The target was a helix-turn-helix transcriptional regulator from Paenibacillaceae.

Target sequence: MKRELLRQLREASGNRPEIAPKLGISVIHLRKLENGDVNPSATLMFKMSKFFCRAPEELFPDVIDSIN

Starting antibody Fv, with heavy and light chains each numbered sequentially: VH: EVQLVESGGGLVQPGGSLRLSCAASGFSVSSIAMHWVRQAPGKGLEWVAATFASSGFITYADSVKGRFTISADTSKNTAYLQMNSLRAEDTAVYYCARSLSITSFGFAYWGQGTLVTVSS VL: DIQMTQSPSSLSASVGDRVTITCRASQSVSDFVAWYQQKPGKAPKLLIYSATNLQSGVPSRFSGSRSGTDFTLTISSLQPEDFATYYCQQSVKGYTFGQGTKVEIK

The predicted pose of the binder on its target:
């Protein structure tokens, strides 16, 4: 499941080469996160929540749905 | 039907405290971000704080950081704004608000507001 | 922080006029802009979300548009019930409102 809010917030903040280093991940890793191909670690989820000023449930709604 | 009802406003001296409540119905306060927005008399809207109760996510405007605390009590389906160290510039009508959905932004639901007056 | 510079601060118009209100974001906000109407003593009402999407129950005379960091709310034919104050809001970083535009009867 693509994470459209995450992608849109990232695009509003910059391109993947600019943003990925600020999150401490590779460009490919960021792309996979946006596309829903991988799940973030708990630490990365919190880091991205802080960076984008959005709740983890908003950035990664599919992760929350899978727990329930 | 989504409804939001604020309460707890009143007159308070500078340096004092108040706790505002936002009673929600028609949805769970744990399932979506809850926001506080204020409006000083004759002035524009100012976003104050947000929480997403299920993760414990919280964020504040710089103007209130360190003085205000947002929280939610899922069992009462109520969000709160604890306001400490109040100043005259905190005088405003305080609204609680909720977005359209978890991923679509725009405050589609508002309470009617509660007035906080900070005056000597 | 992202600032939303709204203009004009006020305007006078007649029923039937086309009214245009603009907001400029200090940096890119993509489509994360909402528009609100507020009447005295009432809570704000959402008109437009995601820059261009009309909220349910809002008359079709209201529309939103985007060009880069410039956002426009248009009322195609002003009605008596449209005299109010209008606010834009970005939601990319924080939730910053514009200063408001008061639309008054000429």
């Amino acid at each position: 499941m693509k994470r459209e809010l995450l992608r849109q917030l990232r695009e509003a903040s910059g391109n993947r080469p600019e943003i990925a280093p600020k999150l401490g991940i590779s460009v490919i890793h960021l792309r996979k996160l946006e596309n829903g191909d991988v799940n973030p670690s708990a630490t990365l989820m919190f880091k991205m929540s802080k960076f984008f000023c959005r709740a983890p449930e908003e950035l990664f709604p599919d992760v929350i749905d899978s727990i329930n | 039907e989504v409804q939001l009802v604020e309460s707890g406003g009143g007159l308070v001296q500078p340096g004092g405290s108040l706790r505002l409540s936002c009673a929600a119905s028609g949805f769970s306060v744990s399932s979506i971000a809850m926001h506080w927005v204020r409006q000083a008399p004759g002035k524009g809207l100012e976003w104050v704080a947000a929480t997403f109760a299920s993760s414990g996510f919280i964020t504040y405007a710089d103007s209130v950081k360190g003085r205000f605390t947002i929280s939610a009590d899922t069992s009462k389906n109520t969000a709160y704004l604890q306001m400490n160290s109040l100043r005259a510039e905190d005088t405003a009508v305080y609204y609680c608000a909720r977005s359209l959905s978890i991923t679509s932004f725009g405050f589609a639901y508002w309470g009617q507001g509660t007035l906080v007056t900070v005056s000597s | 922080d992202i600032q939303m510079t709204q203009s004009p601060s006020s305007l006078s118009a007649s029923v039937g006029d086309r009214v245009t209100i603009t907001c400029r974001a200090s940096q890119s906000v993509s489509d994360f802009v909402a528009w609100y109407q507020q009447k005295p003593g009432k809570a704000p009402k959402l008109l437009i979300y995601s820059a261009t999407n009309l909220q349910s129950g809002v008359p079709s005379r209201f529309s939103g548009s985007r060009s880069g960091t410039d956002f426009t709310l248009t009322i195609s034919s002003l009605q008596p019930e449209d005299f109010a104050t209008y606010y834009c809001q970005q939601s990319v970083k924080g939730y910053t409102f514009g200063q408001g535009t008061k639309v008054e009867i000429k």

All structures and outcomes here were computed rather than measured, with effects on binding predicted from models of the interface.

## Mutant 1: heavy F52->R

With the starting design as the template, heavy F52->R in CDR-H2 ranked far worse. The phenylalanine had rested against target A55, E57 and E58. Arginine kept A55 and formed a salt bridge with E57, but the antibody shifted, and heavy S54 and S55 lost hydrogen bonds to that same glutamate. The charge pair and new contacts elsewhere apparently could not make up for the disturbed loop.

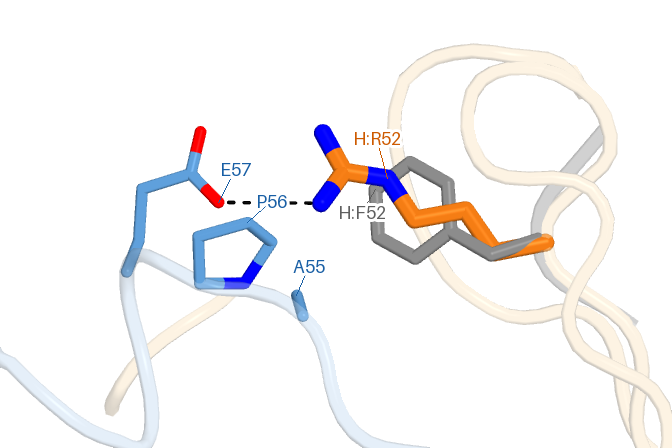
Heavy F52->R near target A55, P56 and E57, with the old binder overlaid on the new pose, the old side chain gray, the new one orange and target residues blue. Throughout, dashed lines are the polar contacts of just the one model drawn; a bond that most other predictions lack is treated as absent in the text.

## Mutant 2: heavy A33->V and light S30->H

Pairing heavy A33->V with light S30->H was predicted to be very harmful. Both small residues had only grazed the target. Valine in CDR-H1 now pressed on target E58, while histidine in CDR-L1 lay against target Q8 and hydrogen-bonded to E11. These added contacts did not explain the drop, and neither swap could be blamed alone.

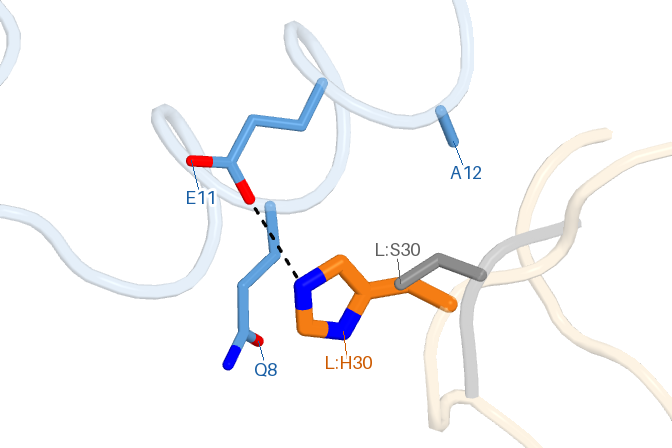
Light S30->H beside target Q8, E11 and A12.

## Mutant 3: light S91->W

Light S91->W in CDR-L3 ranked about level with the template. This position hydrogen-bonded to target R54 through its backbone, which probably explained why a much larger side chain could keep the bond. Heavy F105 also picked up target L5, without evident benefit.

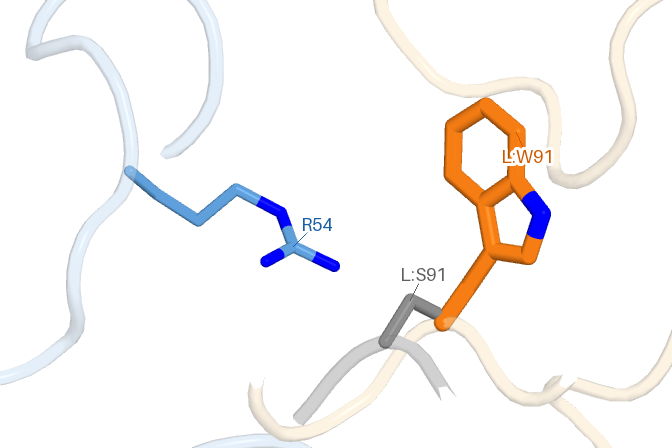
Light S91->W next to target R54.

## Mutant 4: heavy F52->M

The heavy F52->M mutant underperformed in silico. Methionine touched target A55, E57 and E58 just as phenylalanine had, so no lost partner accounted for the result. A flat, rigid ring may have fitted this surface better than a flexible hydrophobic chain.

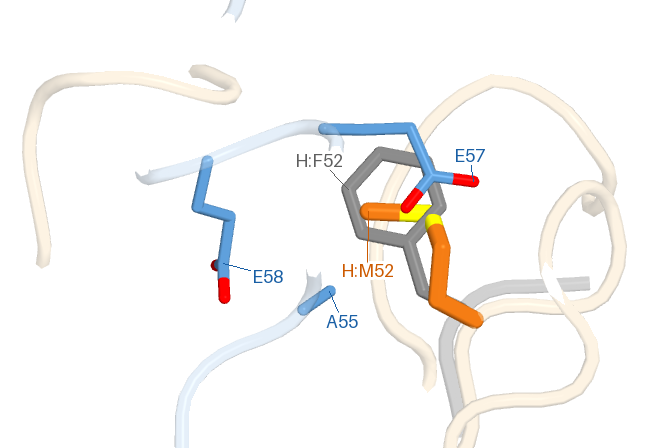
Heavy F52->M with target A55, E57 and E58.

## Mutant 5: heavy F52->P

Heavy F52->P ranked far below the template. Proline held none of the ring's contacts, the antibody moved, and heavy S55 lost its hold on target P56 and E57. CDR-L1 gained contacts with target Q8 and A12, but losing the ring and constraining the CDR-H2 backbone probably cost more.

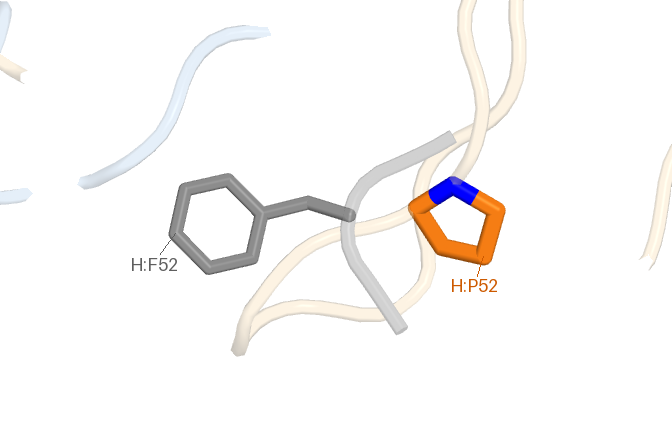
Heavy F52->P, with the old binder overlaid on the new pose and no target residue near enough to draw.

## Mutant 6: light Y95->H

Light Y95->H in CDR-L3 was predicted to be harmless, though no improvement. Tyrosine had hydrogen-bonded to target R54, whereas histidine found no lasting partner on the target. That particular bond therefore seemed to contribute little.

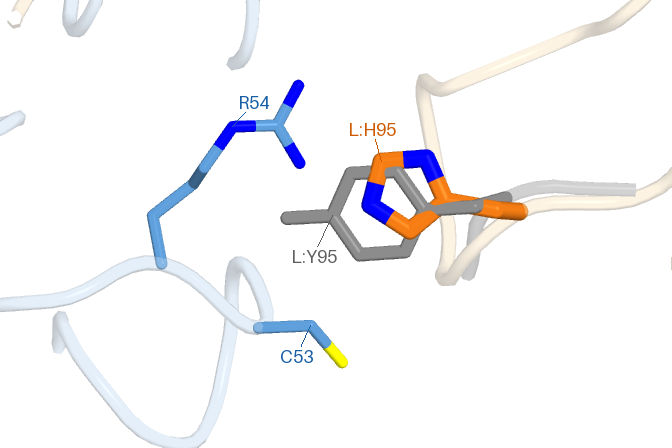
Light Y95->H near target C53 and R54.

## Mutant 7: heavy A33->H and F57->I

Together, heavy A33->H and heavy F57->I ranked worse. Histidine turned a glancing contact with target E58 into a hydrogen bond, while isoleucine kept target C53 and R54 but let go of A55. The binder also repositioned, taking heavy F52 off target E57 and E58 and breaking the bond from heavy S54 to E57. Either swap could have caused that disruption.

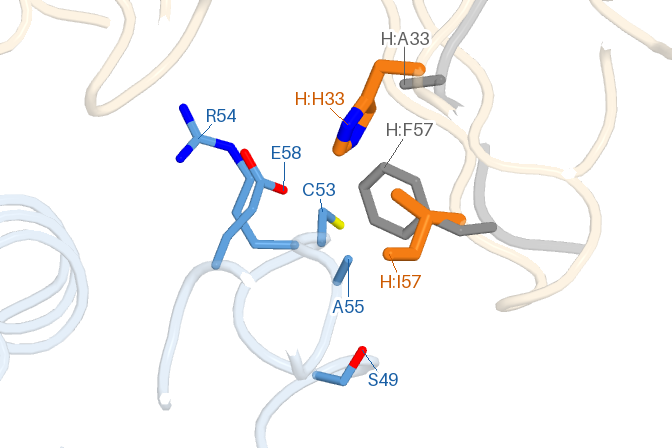
Heavy F57->I and A33->H around target S49, C53, R54, A55 and E58, with the old binder overlaid on the new pose.

## Mutant 8: light F32->S

Light F32->S in CDR-L1 outperformed the starting design in silico and became the template. Phenylalanine had covered L5, Q8 and L9 on a target helix, and serine made no consistent contact there. Instead, heavy T103 and F105 in CDR-H3 reached target L5, with F105 also meeting Q8. Removing the ring may have relieved an awkward fit.

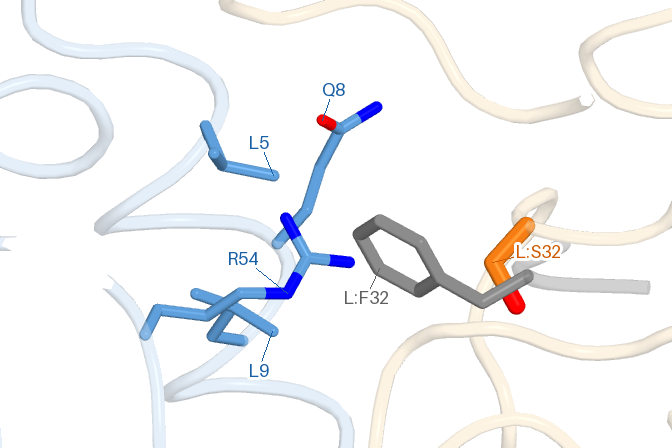
Light F32->S with target L5, Q8, L9 and R54.

## Mutant 9: light S32->L

Light S32->L ranked better than the serine template and was carried forward. Leucine restored packing against target L5, Q8 and L9. Heavy T103 moved from target L5 to P61, and heavy F105 gave up its new contacts. A branched aliphatic side chain plausibly suited the target's leucines, covering them without the bulk of a ring.

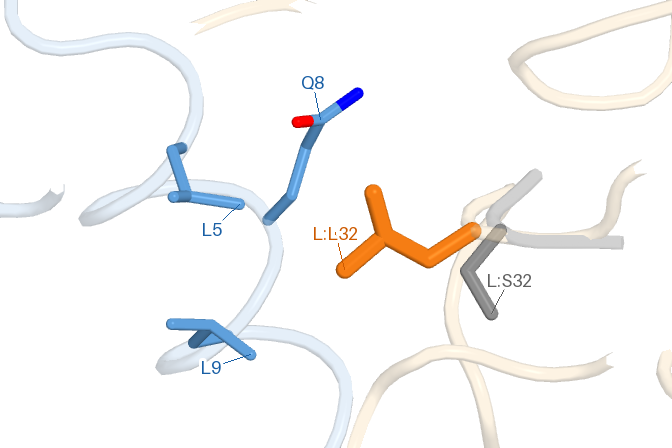
Light S32->L beside target L5, Q8 and L9.

## Mutant 10: heavy S55->I and light S91->Y

Combining heavy S55->I with light S91->Y underperformed badly in silico. Isoleucine lay against target A55 and P56 but lost the side-chain and backbone hydrogen bonds that serine had made to E57. The tyrosine preserved the backbone bond to target R54. Since light position 91 had earlier tolerated tryptophan, the heavy swap was the likelier cause, although it was never tested alone.

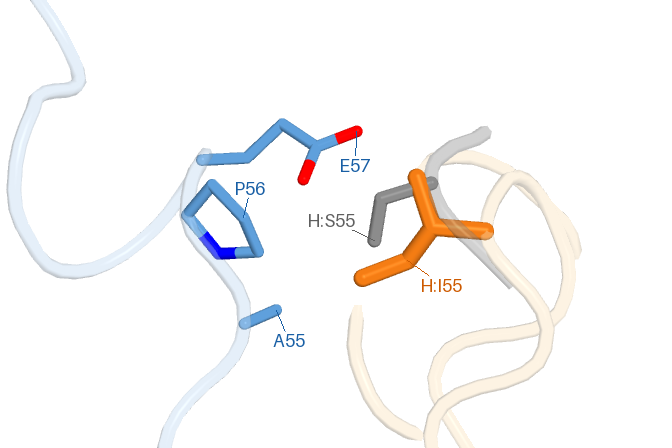
Heavy S55->I alongside target A55, P56 and E57.

## Mutant 11: heavy F52->Y

Heavy F52->Y left the ranking essentially unchanged, and the template kept phenylalanine. Tyrosine sat against the same target residues, A55, E57 and E58. Set beside the arginine, methionine and proline results, this suggested that the aromatic ring mattered and an extra hydroxyl did not.

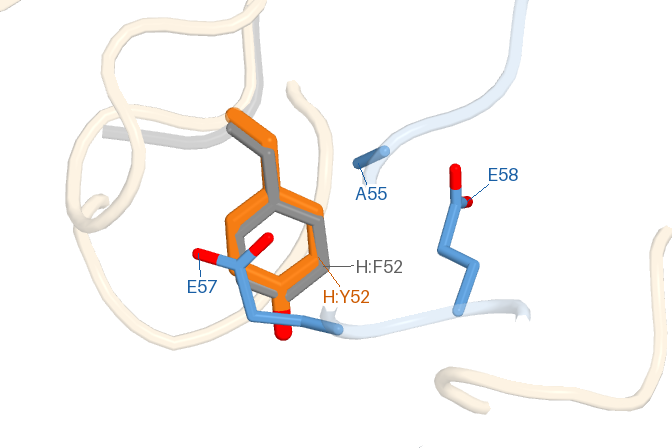
Heavy F52->Y with target A55, E57 and E58.

## Mutant 12: heavy F57->H

The CDR-H2 swap heavy F57->H was predicted to be neutral. Histidine stayed against target R54 and A55 while losing C53. A smaller, more polar ring appeared to be enough for this part of the target loop.

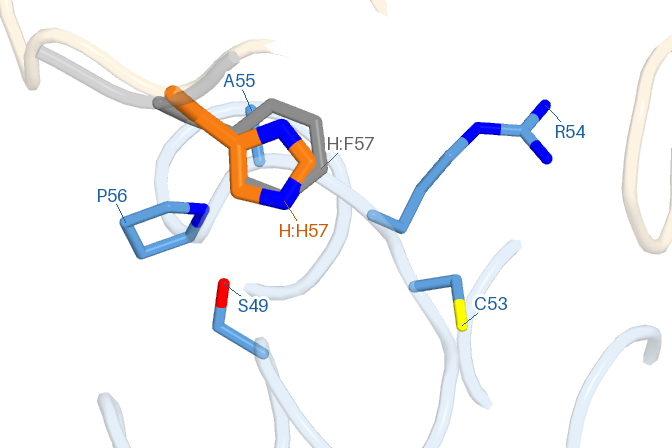
Heavy F57->H near target S49, C53, R54, A55 and P56.

## Mutant 13: heavy T103->F

Heavy T103->F ranked neither better nor worse. Like threonine, phenylalanine leaned on target P61, while neighboring heavy I102 traded target E58 for E57 and P61. The extra hydrophobic bulk seemed to rearrange the packing without improving it.

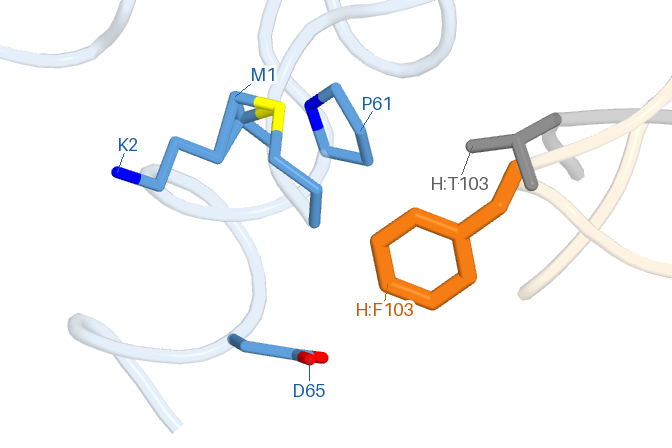
Heavy T103->F among target M1, K2, P61 and D65.

## Mutant 14: heavy I102->R and light K93->R

Heavy I102->R with light K93->R was predicted to be helpful, and both swaps entered the template. In CDR-H3, isoleucine had touched target E58. Arginine stretched along E57, E58 and P61 and formed a salt bridge with D65, a natural match between a long, positive side chain and an acidic patch.

In CDR-L3, the other arginine exchanged lysine's contact with target C53 for a hydrogen bond to the backbone of target F51. Either change could have helped, so the credit belonged to the pair.

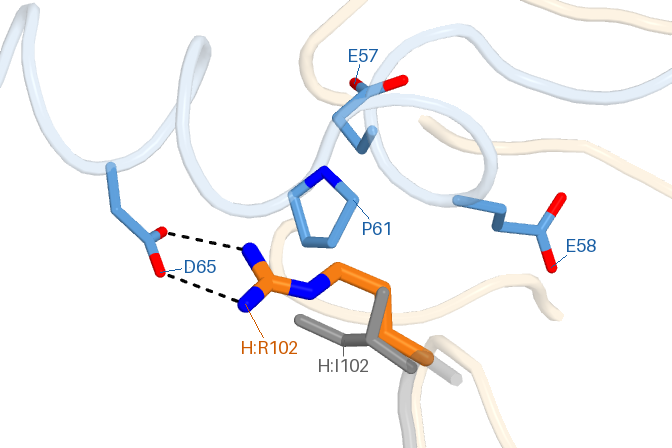
Heavy I102->R with target E57, E58, P61 and D65.

## Mutant 15: heavy T103->D

Heavy T103->D performed about as well as the new template in silico and was not kept. Aspartate retained the contact with target P61, heavy R102 slipped off target E57, and light S30 gained target A12. With polar, aromatic and acidic residues all tolerated, heavy position 103 looked undemanding.

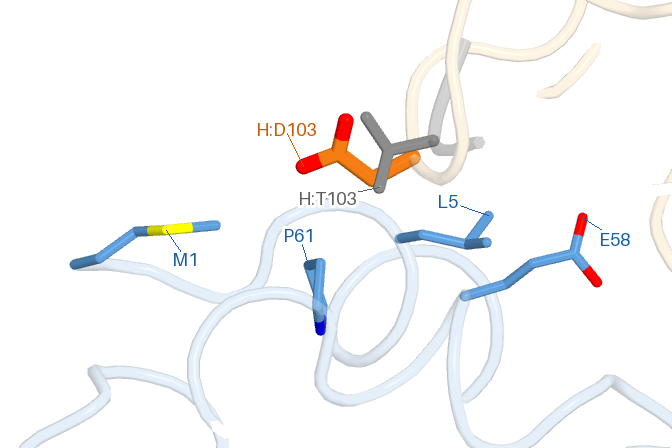
Heavy T103->D near target M1, L5, E58 and P61.

## Mutant 16: light L32->F

Restoring the original residue with light L32->F ranked worse. The ring reached target A12 as well as leucine's partners L5, Q8 and L9, and heavy F57 gained contacts too. However, heavy R102 and T103 both left target P61, and light S28 left A12. The larger side chain may have kept other loops from settling as favorably.

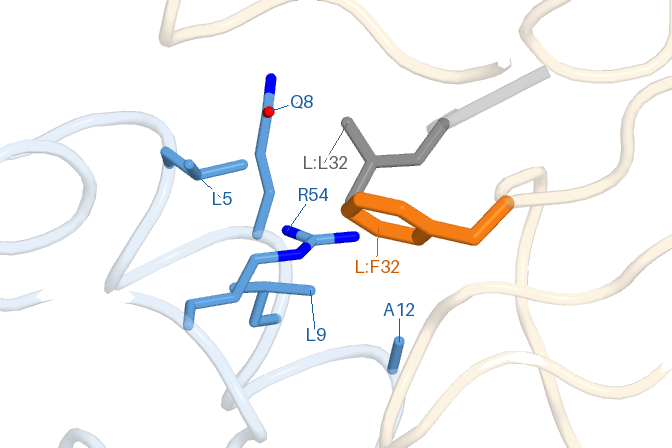
Light L32->F beside target L5, Q8, L9, A12 and R54.

## Mutant 17: light L32->P

Light L32->P was predicted to be harmful. Proline touched only target A12, giving up L5, Q8 and L9. Among other rearrangements, heavy T103 moved from target P61 to L5 and heavy R102 lost target E57. Poorer coverage of the helix, perhaps with a more constrained CDR-L1 backbone, was a plausible cause.

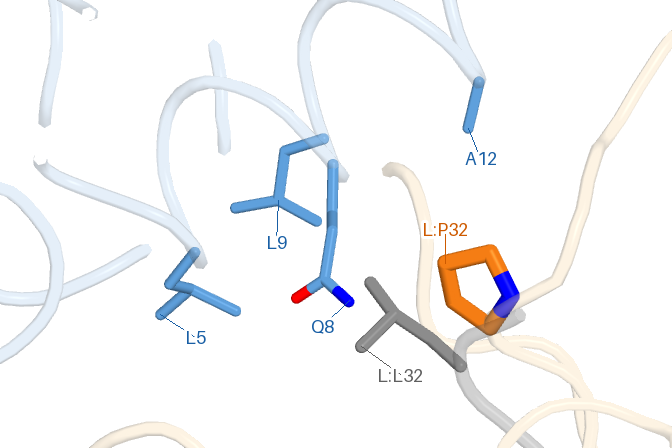
Light L32->P with target L5, Q8, L9 and A12.

## The best design and its lessons

Mutant 14 was the best design overall and ranked far better than the start. It carried light F32->L, reached by way of serine, together with heavy I102->R and light K93->R.

Final sequence: VH: EVQLVESGGGLVQPGGSLRLSCAASGFSVSSIAMHWVRQAPGKGLEWVAATFASSGFITYADSVKGRFTISADTSKNTAYLQMNSLRAEDTAVYYCARSLSRTSFGFAYWGQGTLVTVSS VL: DIQMTQSPSSLSASVGDRVTITCRASQSVSDLVAWYQQKPGKAPKLLIYSATNLQSGVPSRFSGSRSGTDFTLTISSLQPEDFATYYCQQSVRGYTFGQGTKVEIK

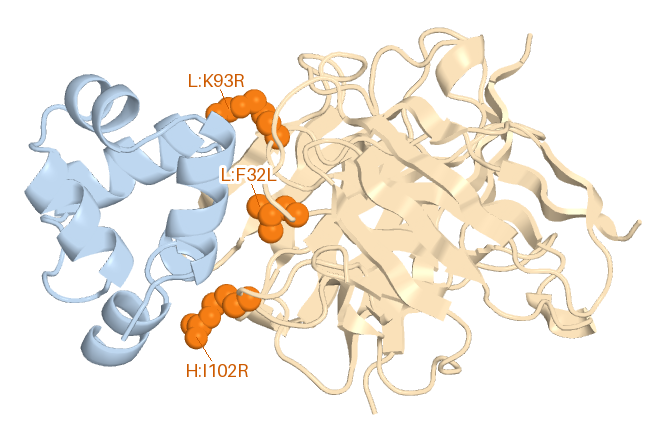
The final complex, with the target pale blue, the binder pale orange and side chains that differ from the start shown as orange spheres.

In this confidently modelled interface, CDR-H2 held the target stretch from C53 to E58. The predictions favored phenylalanine or tyrosine at heavy 52, along with designs in which the small, polar heavy S54 and S55 kept their hydrogen bonds to target E57. Heavy 57 accepted either phenylalanine or histidine. Against target L5, Q8 and L9, they favored a medium-sized aliphatic residue at light 32, where leucine outranked serine, phenylalanine and proline. They also favored arginines at heavy 102 and light 93, tested only together, facing the target's acidic patch and its F51 backbone respectively. Light 91, light 95 and heavy 103 tolerated the single swaps tried.

The predictions argued against removing the ring at heavy 52 or sacrificing the serines' bonds to target E57. They also cast doubt on enlarging heavy A33, though that was only tried alongside other swaps. Extra contacts alone were a poor guide, since several mutants gained them and still ranked worse.